Student: A methionine in a helix of this target lies between both helices of the starting design, a 68-residue minibinder. The target is a bacterial nucleoid-associated protein of the YbaB/EbfC family.

Target sequence: MMNPFKMLGDVNAMRKQAAQIQKALEKEEIEGRDGNIRVLMSGNQQVKTVEIDGVPNEQLKRAFNDAIKRSQQVAAGILAQLSKNFQS

Starting binder: MLEEIAEAERTFLKQLPAKRKEAVEMKQAYEKQGGGEADRFAKGLEGLISILDDMYIGLKIFLIALEN

Predicted structure:
Amino acid sequence: MMNPFKMLGDVNAMRKQAAQIQKALEKEEIEGRDGNIRVLMSGNQQVKTVEIDGVPNEQLKRAFNDAIKRSQQVAAGILAQLSKNFQS
Amino acid sequence: MLEEIAEAERTFLKQLPAKRKEAVEMKQAYEKQGGGEADRFAKGLEGLISILDDMYIGLKIFLIALEN
């Protein structure tokens, strides 16, 4: 049977791997365009730029990030509820 | 590049159920054994199970339609 110290080590290694994946997602830039609108977003769903006619719009950027943050909080709550059946 | 990240994320998330099962089985074995030390190990394992669940939730939110 695996001892609890080896289990702790394994979980810590997995935490480091998860952090590496998150960091890689943060570095990814994803561009969306429709007409005169350009949106630049990270792989972990942070809007970095919103441009209209090539001009940055800080207010729209903040509004999108607020909506995304609220959406992520809802998703996390749903997933936390479902995680109790993780093994099934 | 995005495909590589999605594959890594998918592979990592698939590992979590097996590791969680190992931790649960170990916790249950210590609970059956009983005693102060075994009970402390079981409580520690409960904490590790919670960490595994937190990792699943945190990455699952960002496992988006990057997969194919």
């Amino acid at each position: 049977m695996m001892n609890p110290f080896k289990m702790l080590g394994d979980v810590n290694a997995m935490r480091k791997q998860a952090a590496q994946i998150q960091k890689a997602l943060e570095k990814e830039e994803i561009e969306g365009r429709d007409g005169n609108i350009r949106v630049l977003m990270s792989g972990n769903q942070q809007v970095k730029t919103v441009e209209i006619d090539g001009v940055p719009n800080e207010q729209l950027k903040r509004a999108f990030n607020d909506a995304i943050k609220r959406s992520q909080q809802v998703a996390a709550g749903i997933l936390a509820q479902l995680s109790k059946n993780f093994q099934s | 590049m995005l495909e590589e990240i999605a594959e890594a994320e998918r592979t990592f998330l698939k590992q979590l159920p097996a590791k969680r099962k190992e931790a649960v089985e170990m916790k249950q074995a210590y609970e059956k054994q009983g005693g102060g030390e075994a009970d402390r190990f079981a409580k520690g394992l409960e904490g590790l199970i919670s960490i595994l669940d937190d990792m699943y939730i945190g990455l699952k939110i960002f496992l988006i339609a990057l997969e194919n």

What surrounds that methionine?

Tutor: That is target M14, touched by binder F12, L16 and K19 from helix 1, and L52 and M55 from helix 2. All structures and outcomes here come from computation, not experiment. Each trial modifies the best design so far, the reference, and is compared with it.

Student: Do L2S and K19Y together favour or disfavour binding?

Tutor: They strongly disfavour predicted binding. In helix 1, binder L2 rests against target E28 and I30, while binder K19 lies along target M7 and M14 and forms a salt bridge with D10. The variant cannot be placed reliably. Losing nonpolar bulk or the charge pair could each be responsible.

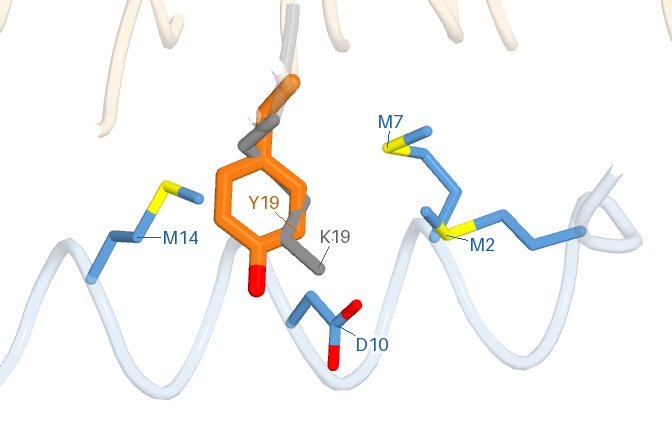
K19Y beside target M7, D10 and M14, with the old side chain gray, the new one orange and target residues blue. Only one of the repeated predictions is pictured each time, with dashes for its possible hydrogen bonds; the text goes by what most predictions agree on, which may be fewer bonds.

Student: Does the variant with V24I and M55I bind more tightly than the reference?

Tutor: No, modelled binding is essentially unchanged. Binder position 24 gives up only a glancing contact with target Q87. In helix 2, binder M55 spans target M14, R15 and A18, whereas the shorter, branched isoleucine keeps just R15, apparently at little cost.

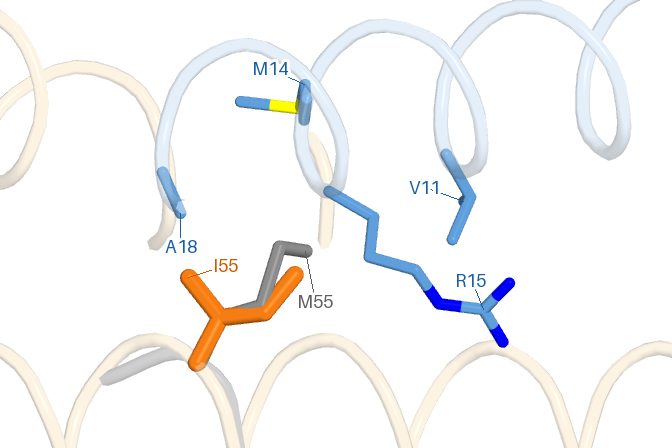
M55I beside target V11, M14, R15 and A18.

Student: Would skipping the trial with I5F, F12E and Q15M mean missing a better binder?

Tutor: No, predicted binding declines sharply. Binder I5 sits against target A24, L25 and E28, binder F12 covers target M14, Q17, A18 and I21, and binder Q15 is peripheral. No dependable arrangement emerges for the variant. Glutamate facing a largely nonpolar patch is a plausible cause, though it isn't tested alone.

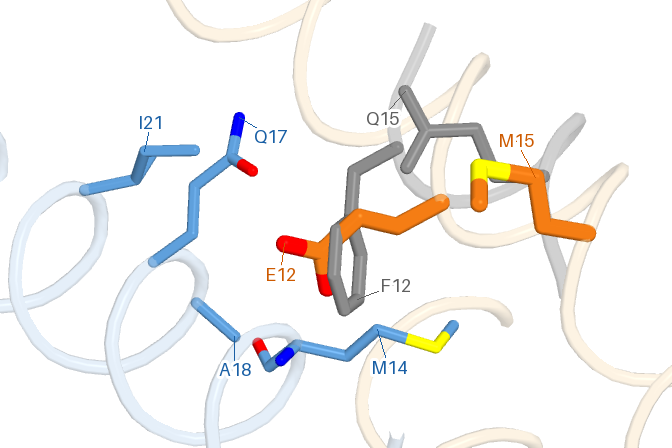
F12E and Q15M near target M14, Q17, A18 and I21.

Student: Were the binder to carry Q15R, R20P and M55L, how would it fare?

Tutor: Far worse than the reference, by prediction. Binder Q15 grazes target M14 and Q17, binder R20 leans on target F86, and binder M55 covers the patch around target R15. The new contacts are uncertain. I suspect proline, which lacks the backbone hydrogen that helix 1 needs for its hydrogen bonding.

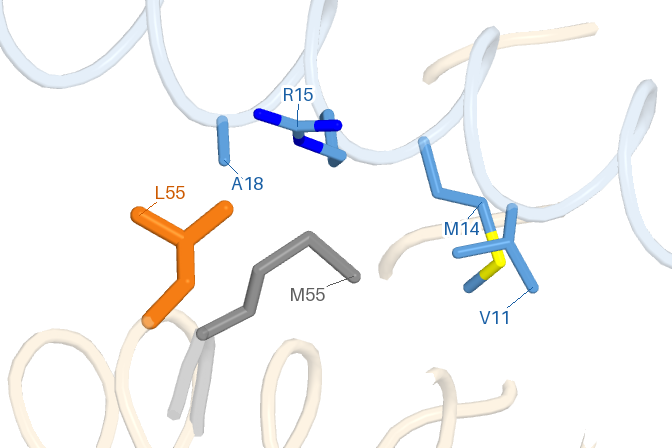
M55L overlaid on the reference pose, with target V11, M14, R15 and A18.

Student: Do I57S and I61M push affinity up or down?

Tutor: Down, in the model. These helix 2 isoleucines meet another stretch of the target: binder I57 touches target A76, L79 and A80, and binder I61 touches target Q72 and A76. The variant's placement is unclear, but a small polar serine would probably cover that nonpolar surface poorly.

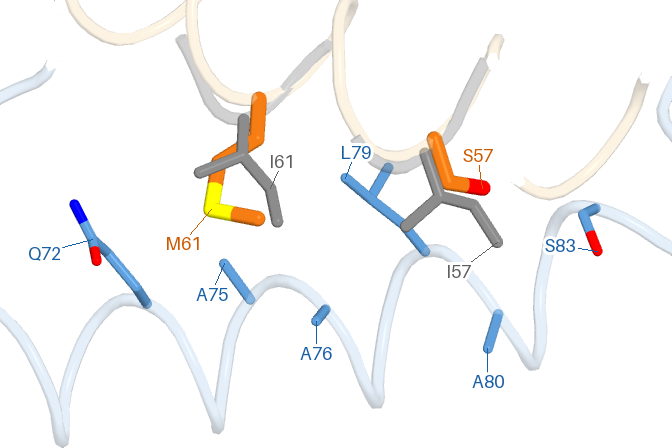
I57S and I61M overlaid on the reference pose, with target Q72, A76, L79 and A80.

Student: Does F12L make the binder stick better?

Tutor: Yes, predicted binding improves, and this becomes the reference. Leucine keeps target M14, Q17 and A18 but lets go of I21, while binder L59 loses target A18. A smaller nonpolar side chain evidently fits here, although the contacts don't explain the gain.

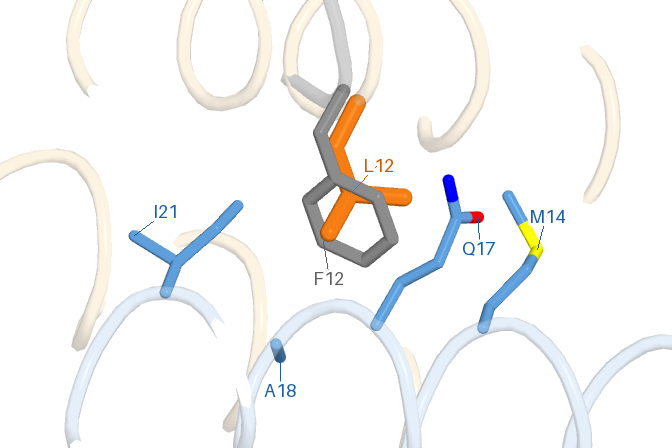
F12L against target M14, Q17, A18 and I21.

Student: Is binding favoured or disfavoured by L16F, M26E and L48Y?

Tutor: Heavily disfavoured, the prediction says. Binder position 16 still touches target M14. Glutamate at binder 26 hydrogen-bonds to the backbone of target M2 but abandons N3, P4 and M7. Tyrosine at binder 48 loses target L8, reaches M2 and hydrogen-bonds to D10. Binder K19 and A23 also lose target M7, and the lysine ends up near the like charge of target K6. The new hydrogen bonds seem a poor exchange for the disturbed packing.

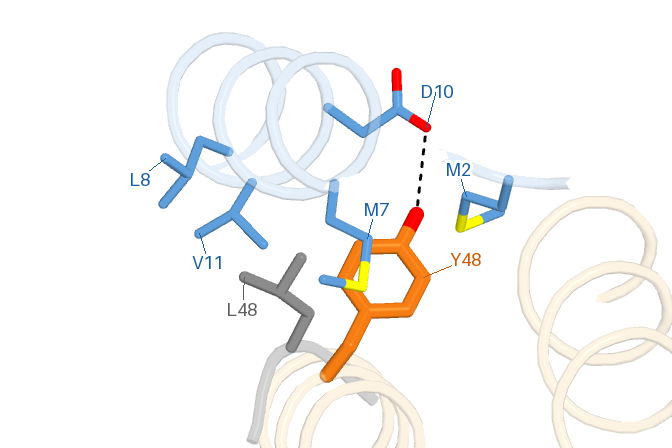
L48Y among target M2, M7, L8, D10 and V11.

Student: With I51S and F62R, is binding tighter than in the reference?

Tutor: No, computed binding hardly changes. Binder I51 lies against target V11 and R15, and serine instead hydrogen-bonds to that arginine. Binder F62 contacts target Q22, L25, N44 and Q45, of which its replacement keeps only L25. The polar bond may offset the lost packing.

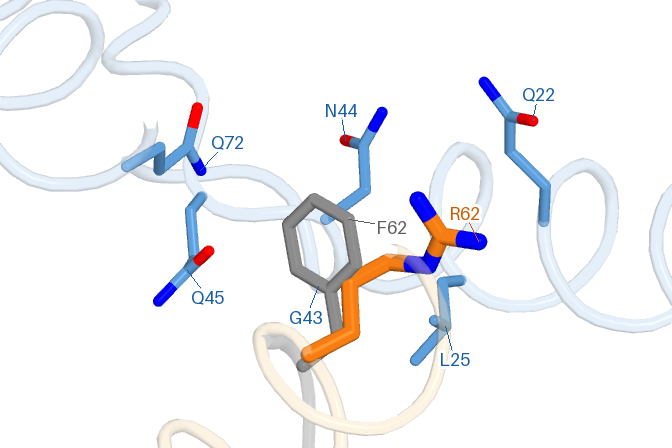
F62R near target Q22, L25, N44 and Q45.

Student: If I leave out the variant with E9W and L59N, do I miss a better binder?

Tutor: No, expected binding falls steeply. Binder E9 only brushes target I21, while tryptophan reaches both I21 and L25. Asparagine at binder 59 trades packing against target I21 for a hydrogen bond to Q22. Binder I61 gains contacts, but L12, M55 and Y56 lose target Q17, A18 and F86, respectively. Added bulk or misplaced polarity may be shifting the helices.

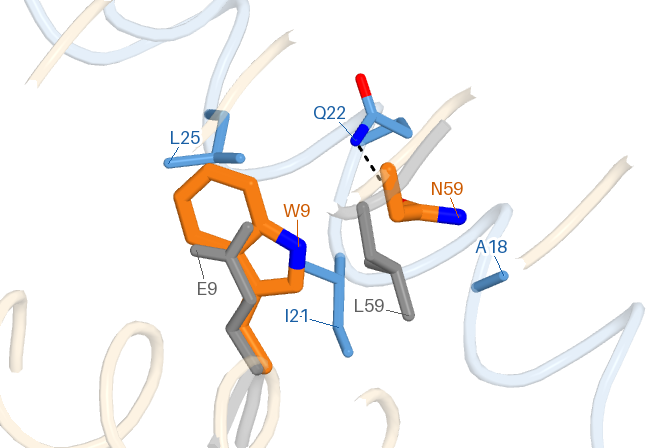
E9W and L59N beside target A18, I21, Q22 and L25.

Student: How would the binder fare with I51S alone?

Tutor: It is predicted to be on par with the reference. Serine only skims target V11 and R15, this time without a hydrogen bond, and binder Y56 loses target F86. The isoleucine's packing appears dispensable.

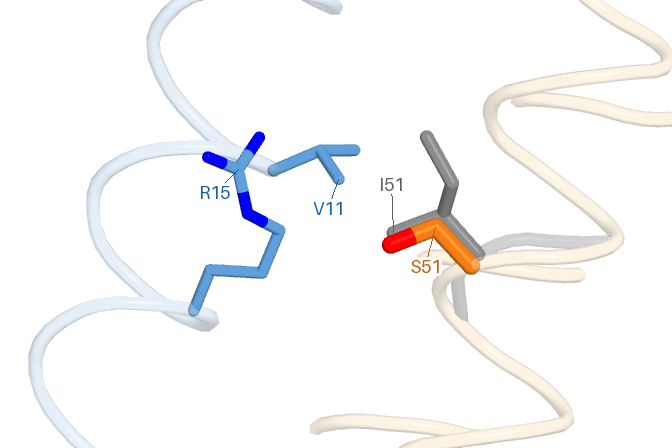
I51S beside target V11 and R15.

Student: Which way does Y56L move affinity?

Tutor: Predicted affinity goes down. Binder Y56, in helix 2, rests against target F86, and leucine finds no lasting partner. Contact between aromatic rings may help, but it also vanishes in the previous trial without penalty, so that explanation is incomplete.

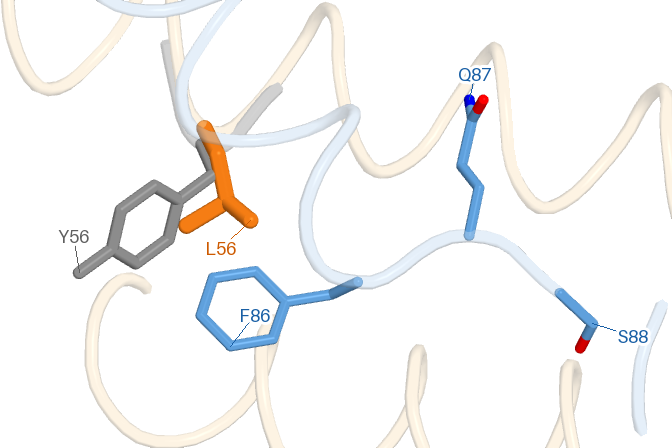
Y56L near target F86, Q87 and S88.

Student: What do E9I, L12F and F62R do to how well the binder sticks?

Tutor: They improve modelled binding, and all three enter the reference. Isoleucine at binder 9 settles against target I21, which the restored binder F12 also reaches. Binder R62 gives up packing with target Q22 and Q45, keeps L25 and N44, and hydrogen-bonds to the N44 backbone. Binder L2 gains target I30, and binder L59 shifts from target I21 to A18 and Q22. Nonpolar cover and the backbone bond may both help, but no mutation earns the credit alone, especially as leucine is the better residue at binder 12 in the earlier setting.

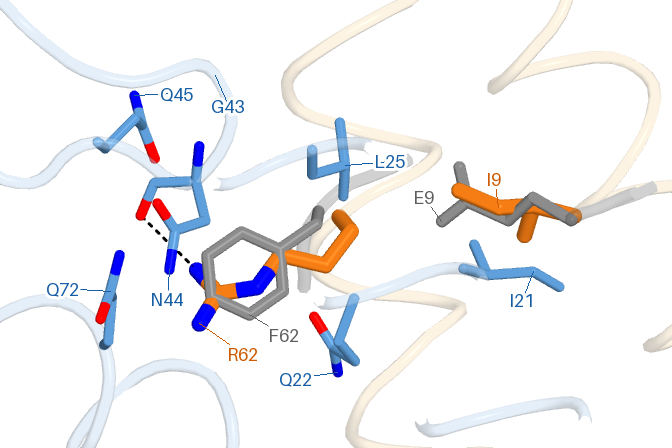
F62R and E9I with target I21, Q22, L25 and N44.

Student: Do E22A, F41L and A65G favour or disfavour binding?

Tutor: Neither, by prediction. Binder positions 22 and 65 have only marginal contacts before and after. Binder F41 covers target P4 and F5, whereas leucine merely grazes P4. Meanwhile binder R62 gains a hydrogen bond to target Q22, which might compensate.

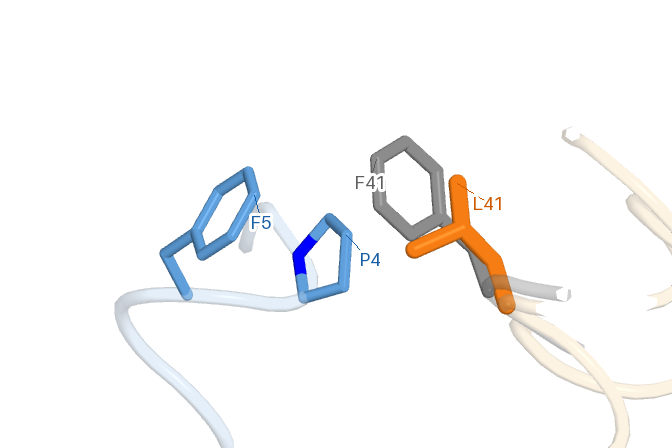
F41L beside target P4 and F5.

Student: Does the G44M variant bind more tightly?

Tutor: No, predicted binding is much the same. Binder G44, in helix 2, has no stable contact. Methionine reaches target P4, and binder R20 picks up target Q87. Extra contact at this edge of the site seems to add little.

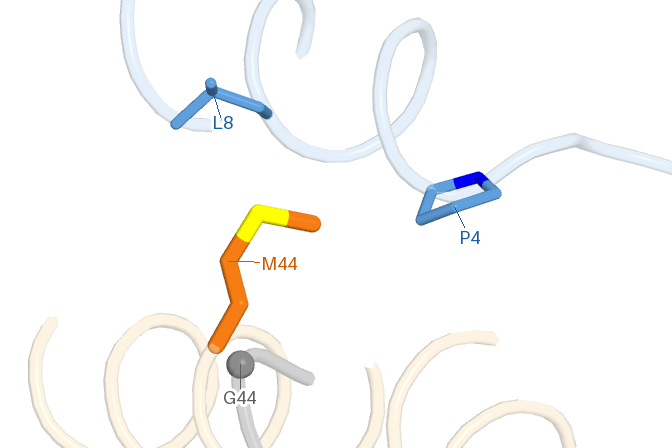
G44M near target P4 and L8.

Student: Would passing over K32E, L48H and G58T cost me a better binder?

Tutor: No, that variant is computed to bind about equally well. Binder position 32 stays off the interface, and 58 still just brushes target Q22. Histidine at binder 48 keeps target L8 and V11 but loses M7, and binder R62 loses its bond to the target N44 backbone. Neither contact appears essential here.

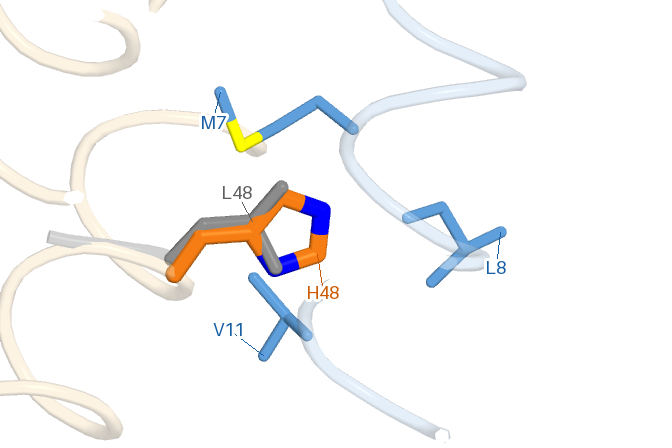
L48H against target M7, L8 and V11.

Student: How would a binder carrying F41Y and D53N compare?

Tutor: Level with the reference, in the model. Tyrosine at binder 41 preserves the ring's contact with target P4 and F5, as suits a conservative mutation. Binder position 53 goes from no regular contact to a faint one with target F86.

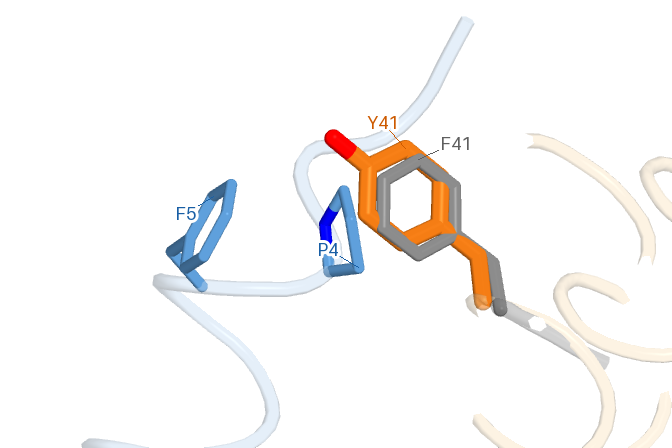
F41Y beside target P4 and F5.

Student: Do I9V, L59H and R62V raise or lower affinity?

Tutor: They lower predicted affinity. Valine at binder 9 scarcely reaches target I21, which binder A8 also loses. Histidine at binder 59 keeps target A18 but not Q22. Valine at binder 62 cannot hydrogen-bond through its side chain, loses target N44 and only grazes L25. Thinner cover along this stretch is the likely cause.

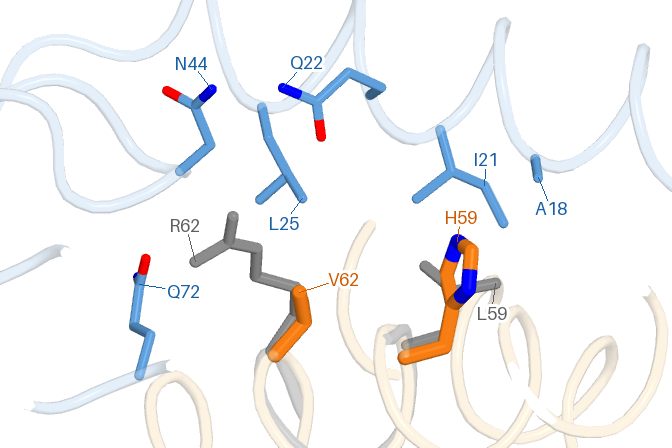
L59H and R62V near target A18, Q22, L25 and N44.

Student: Does the binder hold the target better with M1S and I51S?

Tutor: Yes, computed binding improves, and both are carried forward. Binder position 1, in the terminal loop, skims target E28 either way. Serine at binder 51 replaces packing against target V11 and R15 with a hydrogen bond to R15, and binder R62 adds one to target Q22. These bonds may help, but both earlier trials containing I51S are neutral, so the gain may depend on M1S or on the changed reference.

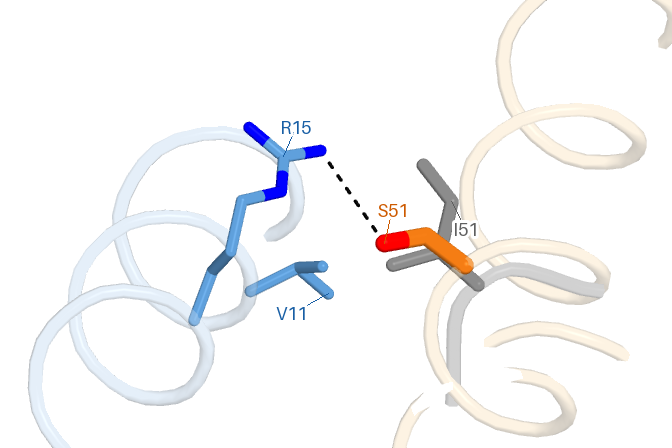
I51S with target V11 and R15.

Student: Does S1N favour or disfavour binding?

Tutor: It is predicted to do neither, so the serine stays. Both small polar residues make only fleeting contact with target E28, which probably leaves little to distinguish them.

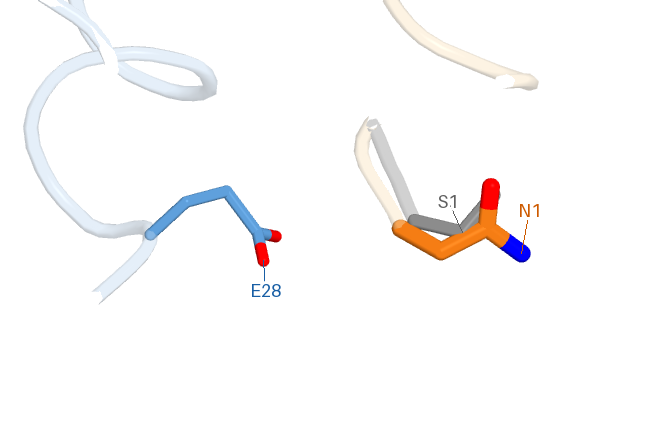
S1N near target E28.

Student: Which design is best overall?

Tutor: The one carrying M1S, E9I, I51S and F62R, with binder position 12 back at phenylalanine. It is predicted to bind far better than the start, and its interface is modelled with confidence.

Final binder: SLEEIAEAIRTFLKQLPAKRKEAVEMKQAYEKQGGGEADRFAKGLEGLISSLDDMYIGLKIRLIALEN

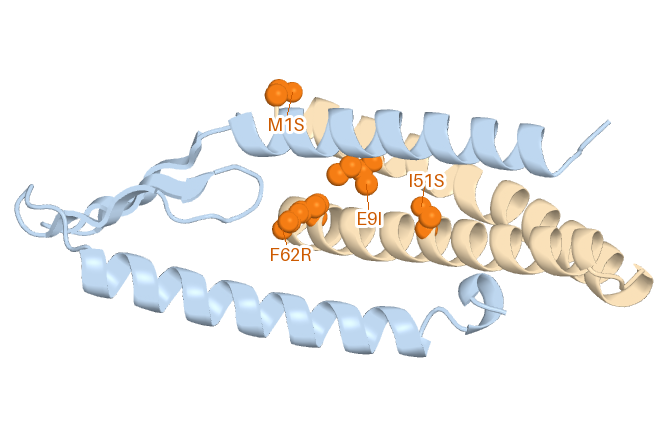
The final complex, with the target pale blue, the binder pale orange and side chains that differ from the start as orange spheres.

Student: What does this target want from a binder?

Tutor: The predictions favour nonpolar cover along the target's helical face from P4 to L25. Binder I5, I9, F12, L16 and M26 supply it from helix 1, and L48, L52, M55 and L59 from helix 2, with leucine also suiting position 12. Binder I57 and I61 cover the patch around target A76, and tyrosine is preferred to leucine at binder 56.

Polar side chains fit where they have partners: binder K19 with target D10, binder S51 with target R15, and binder R62 with target Q22 and the N44 backbone, though none is shown to help alone. Binder positions 41 and 44 tolerate the changes tried.

The predictions argue against proline within helix 1, acidic residues at binder 12 or 26, and polar replacements at binder 2, 57 or 59. Those warnings are inferred from combined mutations, but together they favour keeping the nonpolar core intact and placing hydrogen bonds along its edges.